# Antibody substitutions against a Hymenobacter DUF5034 protein

The target is a DUF5034 domain-containing protein from Hymenobacter: MDHTPMNHTRKMLLLGGLLLGLPACNDCGPFKQQYIDVNEARVLTERHRPGTSVVVVGAGETVAATELRLQLLLLGPAYSAVSERAGGFAAVACEPADPQYTETVDSLRVSSRYSFDATHPAGTSLNDLIQTDNGMSSLTDLLRTPQPVGRIRNERLRLAQAPASAGPQQFRVRVHLTNGEVYIVETPVLNVTP

The starting antibody Fv, numbered sequentially along each chain: VH: EVQLQQSGAELVRPGALVKLSCKASGFTFTGRIMHWVKQRPEQGLELIGWILPIDSETIYDPKFQDKASITADTSSNTAYLQLSSLTSEDTAVYYCARTFNRSLNYWGQGTTLTVSS VL: DIKMTQSPSSMSASLGESVTITCKASRDVKKFLSWYQQKPWKSPKTLIYYADKLLDGVPSRFSGSGSGQDYSLTISSLESDDTATYYCLQGYTDPWTFGSGTKLELK

In silico complex, binder last:
Amino acid sequence: MDHTPMNHTRKMLLLGGLLLGLPACNDCGPFKQQYIDVNEARVLTERHRPGTSVVVVGAGETVAATELRLQLLLLGPAYSAVSERAGGFAAVACEPADPQYTETVDSLRVSSRYSFDATHPAGTSLNDLIQTDNGMSSLTDLLRTPQPVGRIRNERLRLAQAPASAGPQQFRVRVHLTNGEVYIVETPVLNVTP
Amino acid sequence: EVQLQQSGAELVRPGALVKLSCKASGFTFTGRIMHWVKQRPEQGLELIGWILPIDSETIYDPKFQDKASITADTSSNTAYLQLSSLTSEDTAVYYCARTFNRSLNYWGQGTTLTVSS
Amino acid sequence: DIKMTQSPSSMSASLGESVTITCKASRDVKKFLSWYQQKPWKSPKTLIYYADKLLDGVPSRFSGSGSGQDYSLTISSLESDDTATYYCLQGYTDPWTFGSGTKLELK
């Protein structure tokens, strides 16, 4: 049995530890490595403006395309297993290593129920104009290769282009995992302005 | 049980268009990536492209971009490969295959296409 | 495109011997490498996925190994039924690409 999912659609299981601490640190380990088995996806719609707090926007609200972020969340229960990788060392205090995600995303598609512009009619992929929040590559380029869930799980996505005109948008995000699992989530209907 | 049943052999003329089918059963068709694979006589295997039926996302090998069109009908659990502007180089066996963990874990029986004047 | 260099192109071996077939990828494929067996006039049959995992029902005399760019399929204790052409496939980046195949014959 591997520390990753079994041969078909089943979700599966993996450890770590530290030796060293401050003189006052008691019972610092060993820590079992925590793993997360994705069973849910969510998408939040956020407005990002320089110098202001991030705001979650809801149904019917207006947001400029340049300010809109789609926050993807991949969620699931944690479990403990024997790790093939050693845990990290914390310089200040004893603490367990962050949870690891054993699953892999092999495609991710963003679309809208409404036409976005002349080359993106309703229901078609928007991946060529969606970028990671660091802005360096399109979602199309990122997903030429499979991506670990840990790389993707809380990614903020932004529009590289505005819609052709102000109007309703309802984004659909479809995540496909290499084990064959599919997650589809939709945003509220928003009024997105150029 | 998983089954991929492909359409029967085709004999066609150069320049024609053909549509090959792959009917799936025994699994949730909409959630599984389906590939099409070409094998010319006495040659190796080439991937043409794939489709995810739930939203019809497709990816093609660039050499087939203008040759092939992959579609799926989720009401009949059937994937299709359409080949256009046929030449003798399109004479081959064509397989459909289901993907798991970025590998091809179930294969159809193959469809022989012969392009002959 | 990732190029897969598979070797040897053909080989002969005796019953009971062990043989190893190799595939080298032009880039790291992160263990997204699979092995297939094809007999004349038949569809390919999947042996190994994710570099080293046997598909259910595949005999344990087949094993896979490797990481990064270098992968191998080993067949121990060859049987007459192992006469076939073997292919590797990288499934890391689109388009996925097959190796050119290795024809295995028993002496």

Every structure and outcome here is a prediction, and none rests on a binding measurement.

## 1. Heavy R32M

Problem: Heavy R32, in CDR-H1, hydrogen-bonds to the backbone of target N179. What does heavy R32M do?

Solution: The variant is predicted to bind far worse and has no reliable pose. Methionine is long and flexible, but its side chain cannot donate a hydrogen bond, which may account for the loss.

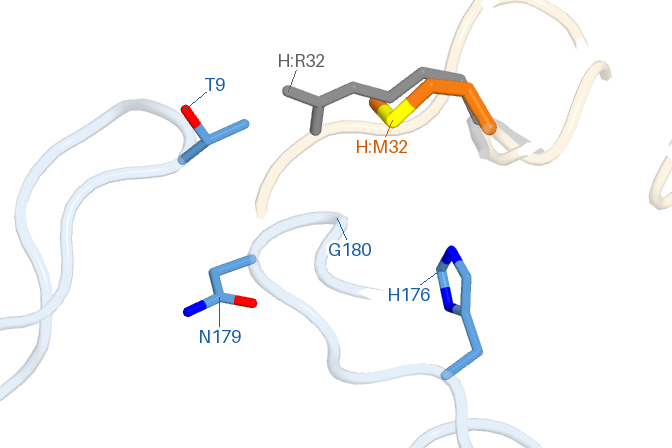
Heavy R32M on the parent's pose near target H176, N179 and G180, with the old side chain gray, the new one orange and target residues blue. Here and below, any dashes link polar atoms that lie close in one sampled model; the text follows the consensus of the predictions, so the two can differ.

## 2. Heavy G31T

Problem: Heavy G31, also in CDR-H1, hydrogen-bonds through its backbone to target H176. How does heavy G31T fare?

Solution: It ranks better and becomes the parent. Threonine keeps the backbone bond and packs against target V182, so its small branched side chain probably covers a nonpolar patch that glycine leaves bare. The gain comes even though light T93 loses its hydrogen bond to the backbone of target R144.

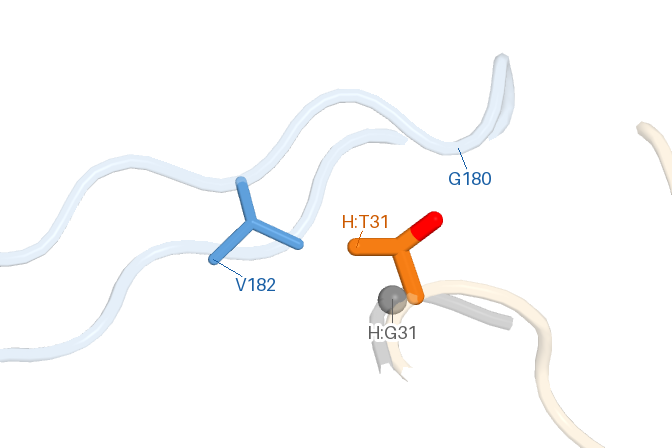
Heavy G31T beside target G180 and V182.

## 3. Heavy N101Y with light Y92F/T93S

Problem: Heavy N101, in CDR-H3, forms a backbone-to-backbone hydrogen bond with target T178. In CDR-L3, light Y92 lies against target T145 and P146, and light T93 against T145. What follows from heavy N101Y with light Y92F/T93S?

Solution: A large predicted loss follows, and the antibody cannot be placed with confidence. A bulky ring could disturb the heavy loop's backbone bond, while the light chain gives up a hydroxyl and a methyl group. Their separate effects are unknown.

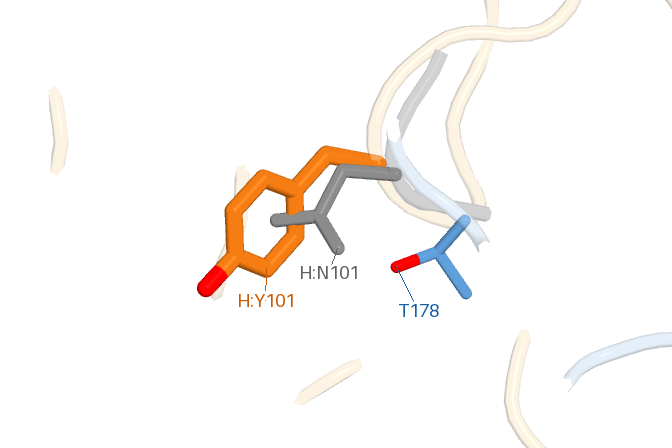
Heavy N101Y on the parent's pose, with target T178.

## 4. Heavy R102H with light Y92D

Problem: Heavy R102, in CDR-H3, rests against target D106, P146 and T178, and light Y92 against target T145 and P146. What happens with heavy R102H and light Y92D?

Solution: The pair is computed to be strongly unfavorable, leaving no trustworthy pose. Histidine has less reach than arginine, and aspartate puts a charge where a ring covered threonine and proline. Either could spoil the packing around target P146.

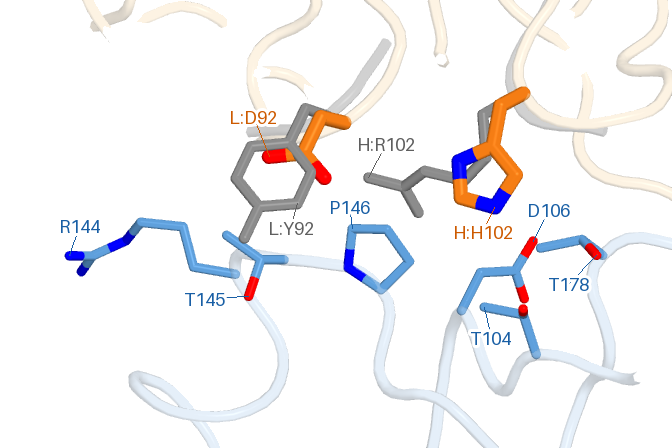
Heavy R102H and light Y92D on the parent's pose, near target D106, T145, P146 and T178.

## 5. Heavy R32G/D55R

Problem: In this parent, heavy R32 only grazes target N179 and G180. Heavy D55, in CDR-H2, packs against target R109 and forms salt bridges with R109 and R174. How does heavy R32G/D55R compare?

Solution: It ranks far worse, with no dependable pose. Placing a positive charge beside the target's arginines plausibly turns attraction into repulsion. Yet replacing heavy R32 alone is also costly in variant 1, so the charge reversal cannot take all the blame.

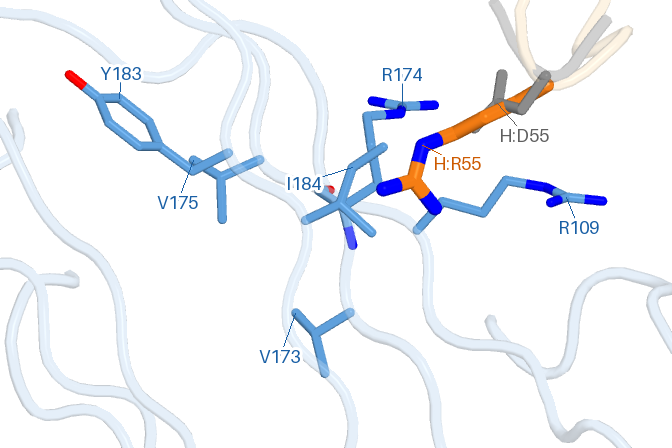
Heavy D55R on the parent's pose, near target R109, R174 and I184.

## 6. Light F32I

Problem: Light F32, in CDR-L1, lies against target P146. What is the effect of light F32I?

Solution: The modelled interaction gets much weaker, and the pose becomes uncertain. Aromatic faces stack well on proline rings, so this site probably needs a flat shape as well as a nonpolar surface.

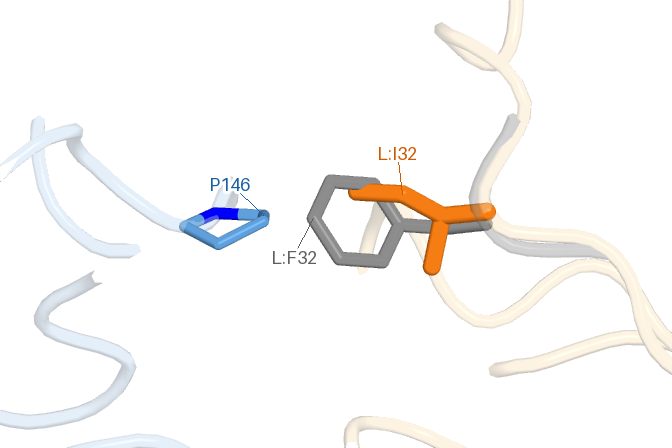
Light F32I on the parent's pose, with target P146.

## 7. Heavy T31S with light D94I

Problem: Heavy T31 contacts target H176 and V182. Light D94, in CDR-L3, makes a backbone-to-backbone hydrogen bond with target R144. Where does heavy T31S with light D94I rank?

Solution: It ranks far worse than the parent, and no convincing pose emerges. Serine lacks the methyl group that may cover target V182, but the starting design finds a pose with only glycine there. That casts suspicion on removing the acid near target R144, although neither substitution is tested alone.

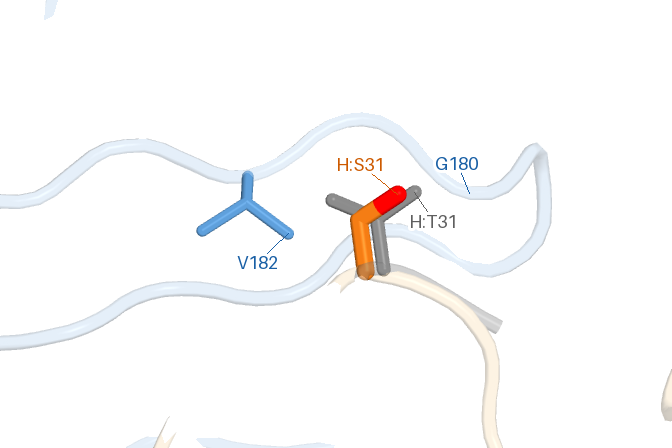
Heavy T31S on the parent's pose, beside target G180 and V182.

## 8. Heavy T31I/F100T

Problem: Heavy T31 packs on target V182 and bonds to H176, while heavy F100, in CDR-H3, leans on target N179. What comes of heavy T31I/F100T?

Solution: The result is a large predicted loss without a credible pose. Isoleucine may crowd the space that threonine fits, or removing the ring may leave CDR-H3 poorly supported. This variant cannot tell the two apart.

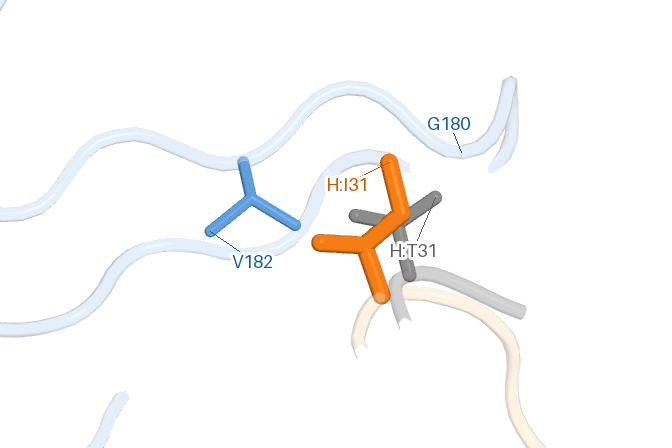
Heavy T31I on the parent's pose, beside target G180 and V182.

## 9. Heavy E57D with light T93L

Problem: Heavy E57, in CDR-H2, hydrogen-bonds to target S107 and forms a salt bridge with R174. Light T93 touches target T145. What do heavy E57D and light T93L do together?

Solution: They are computed to be favorable, and both pass into the new parent. Heavy D57 gives up target S107 but packs against R109 and forms salt bridges with both R109 and R174. Light L93 lies against target R144 as well as T145, and heavy R102 gains a hydrogen bond to the backbone of target D106. Better charge pairing and broader packing may each contribute.

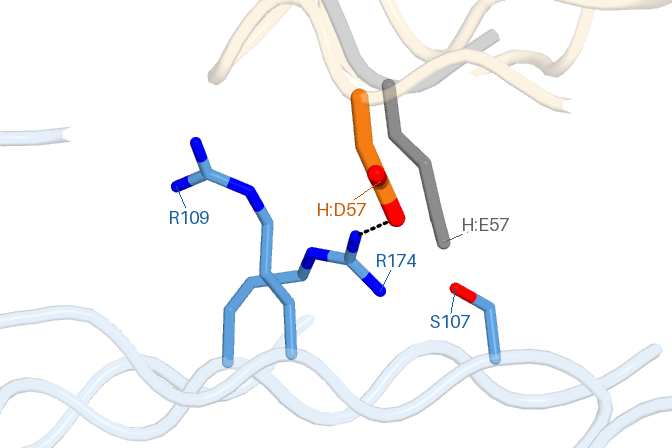
Heavy E57D with target S107, R109 and R174.

## 10. Heavy I54Y

Problem: Heavy I54, in CDR-H2, packs against target I184. How does the interface respond to heavy I54Y?

Solution: The variant is predicted to bind much worse, and its placement is unreliable. A compact aliphatic side chain suits this nonpolar strand surface, whereas the long, rigid tyrosine may not fit.

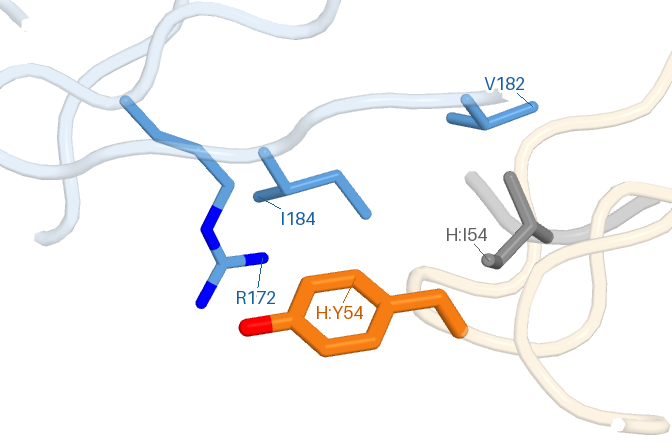
Heavy I54Y near target R172, V182 and I184.

## 11. Heavy T99R/R102L with light D94E

Problem: Heavy T99, in CDR-H3, has no consistent contact with the target. Heavy R102 bonds to the backbone of target D106 and packs on D106, P146 and T178. Light D94 rests against target R144 and hydrogen-bonds to it through its backbone. What results from heavy T99R/R102L with light D94E?

Solution: The modelled interaction gets stronger, and this variant becomes the parent. Heavy R99 forms a salt bridge with target D106, heavy L102 keeps the packing on target P146 and T178, and light E94 preserves the contacts with target R144. Elsewhere, heavy I54 reaches target V182, and heavy D55 stops packing on target R109 while keeping its salt bridges.

The heavy substitutions appear to divide the old arginine's work, with one serving the acid and the other covering the proline. No single substitution can be credited.

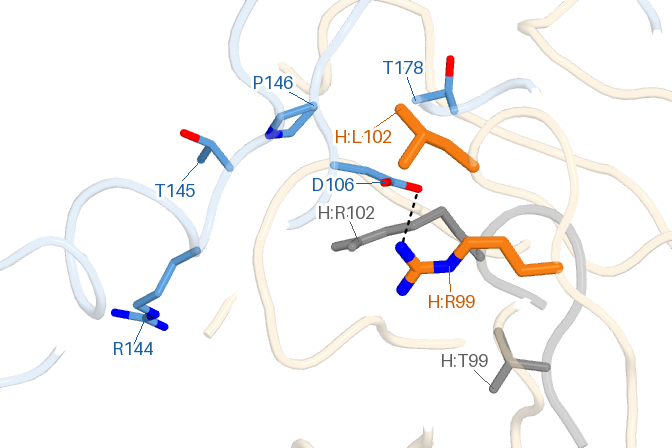
Heavy R102L and T99R near target D106, P146 and T178.

## 12. Light F32S/P95G

Problem: Light F32 covers target P146, and light P95, in CDR-L3, just brushes target R144. What does light F32S/P95G do?

Solution: It is computed to be strongly unfavorable, with no settled pose. As in variant 6, the ring over target P146 is gone, which could be enough. Exchanging rigid proline for glycine may also loosen CDR-L3.

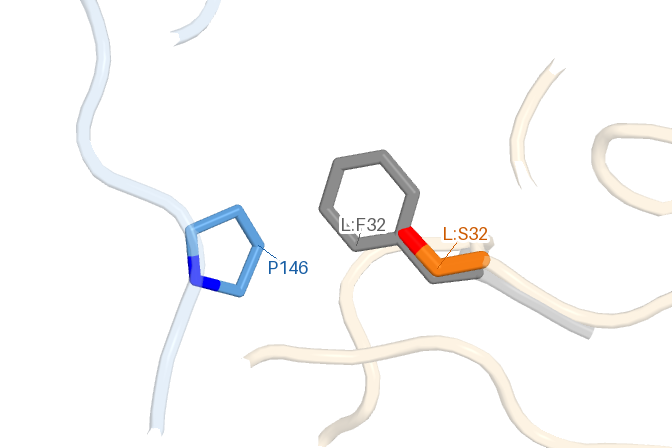
Light F32S on the parent's pose, with target P146.

## 13. Heavy R99Q/F100W

Problem: Heavy R99 forms a salt bridge with target D106, and heavy F100 lies against target D2 and N179. How does heavy R99Q/F100W fare?

Solution: It ranks far worse, and the antibody adopts a different pose. Heavy Q99 only skims target P121 and T124, and heavy W100 makes no lasting contact. Losing the charge pair, enlarging the ring, or both may dislodge the loop.

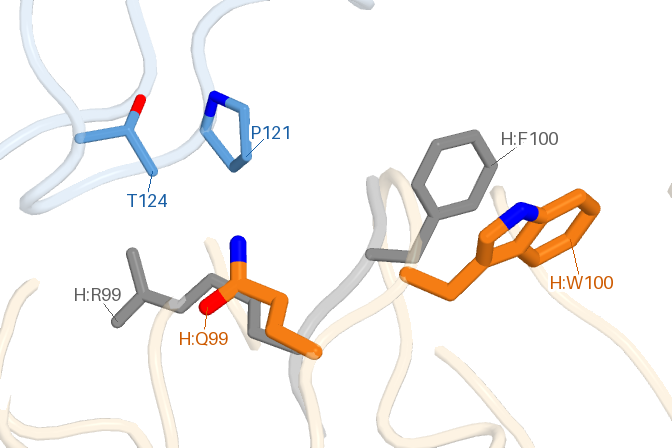
Heavy F100W and R99Q near target P121 and T124, with the parent laid onto the variant's pose.

## 14. Heavy I33Y

Problem: Heavy I33, in CDR-H1, packs against target H176. What changes with heavy I33Y?

Solution: The variant is predicted to bind worse, so the parent stays. Tyrosine still touches target H176 and adds a hydrogen bond to S107. Heavy D55 gains packing and a backbone hydrogen bond with target R109, while heavy I54 loses target V182. The contacts do not readily explain the loss, though the larger ring may shift CDR-H2.

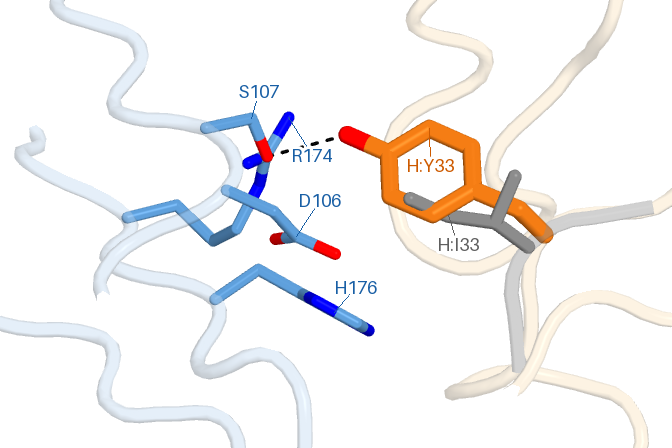
Heavy I33Y among target D106, S107, R174 and H176.

## 15. Heavy F100Y

Problem: Heavy F100 rests on target D2 and N179. What is the effect of adding a hydroxyl with heavy F100Y?

Solution: The variant ranks about the same, and the parent is kept. Tyrosine loses that packing and only brushes target T178, which suggests that these particular contacts contribute little.

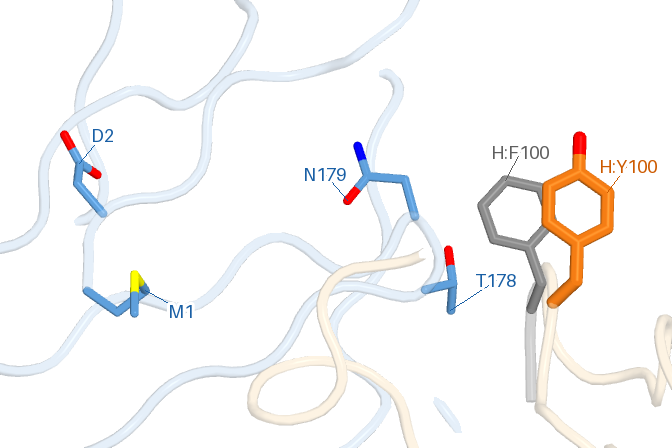
Heavy F100Y near target D2, T178 and N179.

## What this target wants from a binder

The best design is variant 11, which carries heavy G31T/E57D/T99R/R102L and light T93L/D94E. It ranks far better than the start, and its interface is modelled with confidence.

Its sequence is: VH: EVQLQQSGAELVRPGALVKLSCKASGFTFTTRIMHWVKQRPEQGLELIGWILPIDSDTIYDPKFQDKASITADTSSNTAYLQLSSLTSEDTAVYYCARRFNLSLNYWGQGTTLTVSS VL: DIKMTQSPSSMSASLGESVTITCKASRDVKKFLSWYQQKPWKSPKTLIYYADKLLDGVPSRFSGSGSGQDYSLTISSLESDDTATYYCLQGYLEPWTFGSGTKLELK

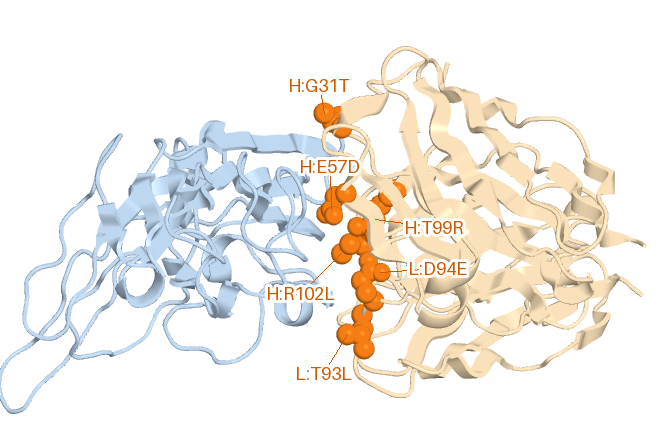
The final complex, with the target pale blue, the binder pale orange and side chains that differ from the start as orange spheres.

The predictions favor matched charges: aspartates at heavy 55 and 57 facing target R109 and R174, arginine at heavy 99 facing target D106, and an acid at light 94 near target R144. Along the target's strands, they favor compact side chains, with heavy T31, I33, L52 and I54 covering H176, V182 and I184.

Around the target's R144 to P146 stretch, they favor the rings of light F32 and Y92, flanked by light L93 and heavy L102. Heavy N101 supplies a backbone bond to target T178, and heavy 100 accepts phenylalanine or tyrosine.

On single substitutions, the predictions argue against tyrosine at heavy 33 or 54, methionine at heavy 32 and isoleucine at light 32. Less certainly, since these changes come in combinations, they also argue against removing or reversing the matched charges.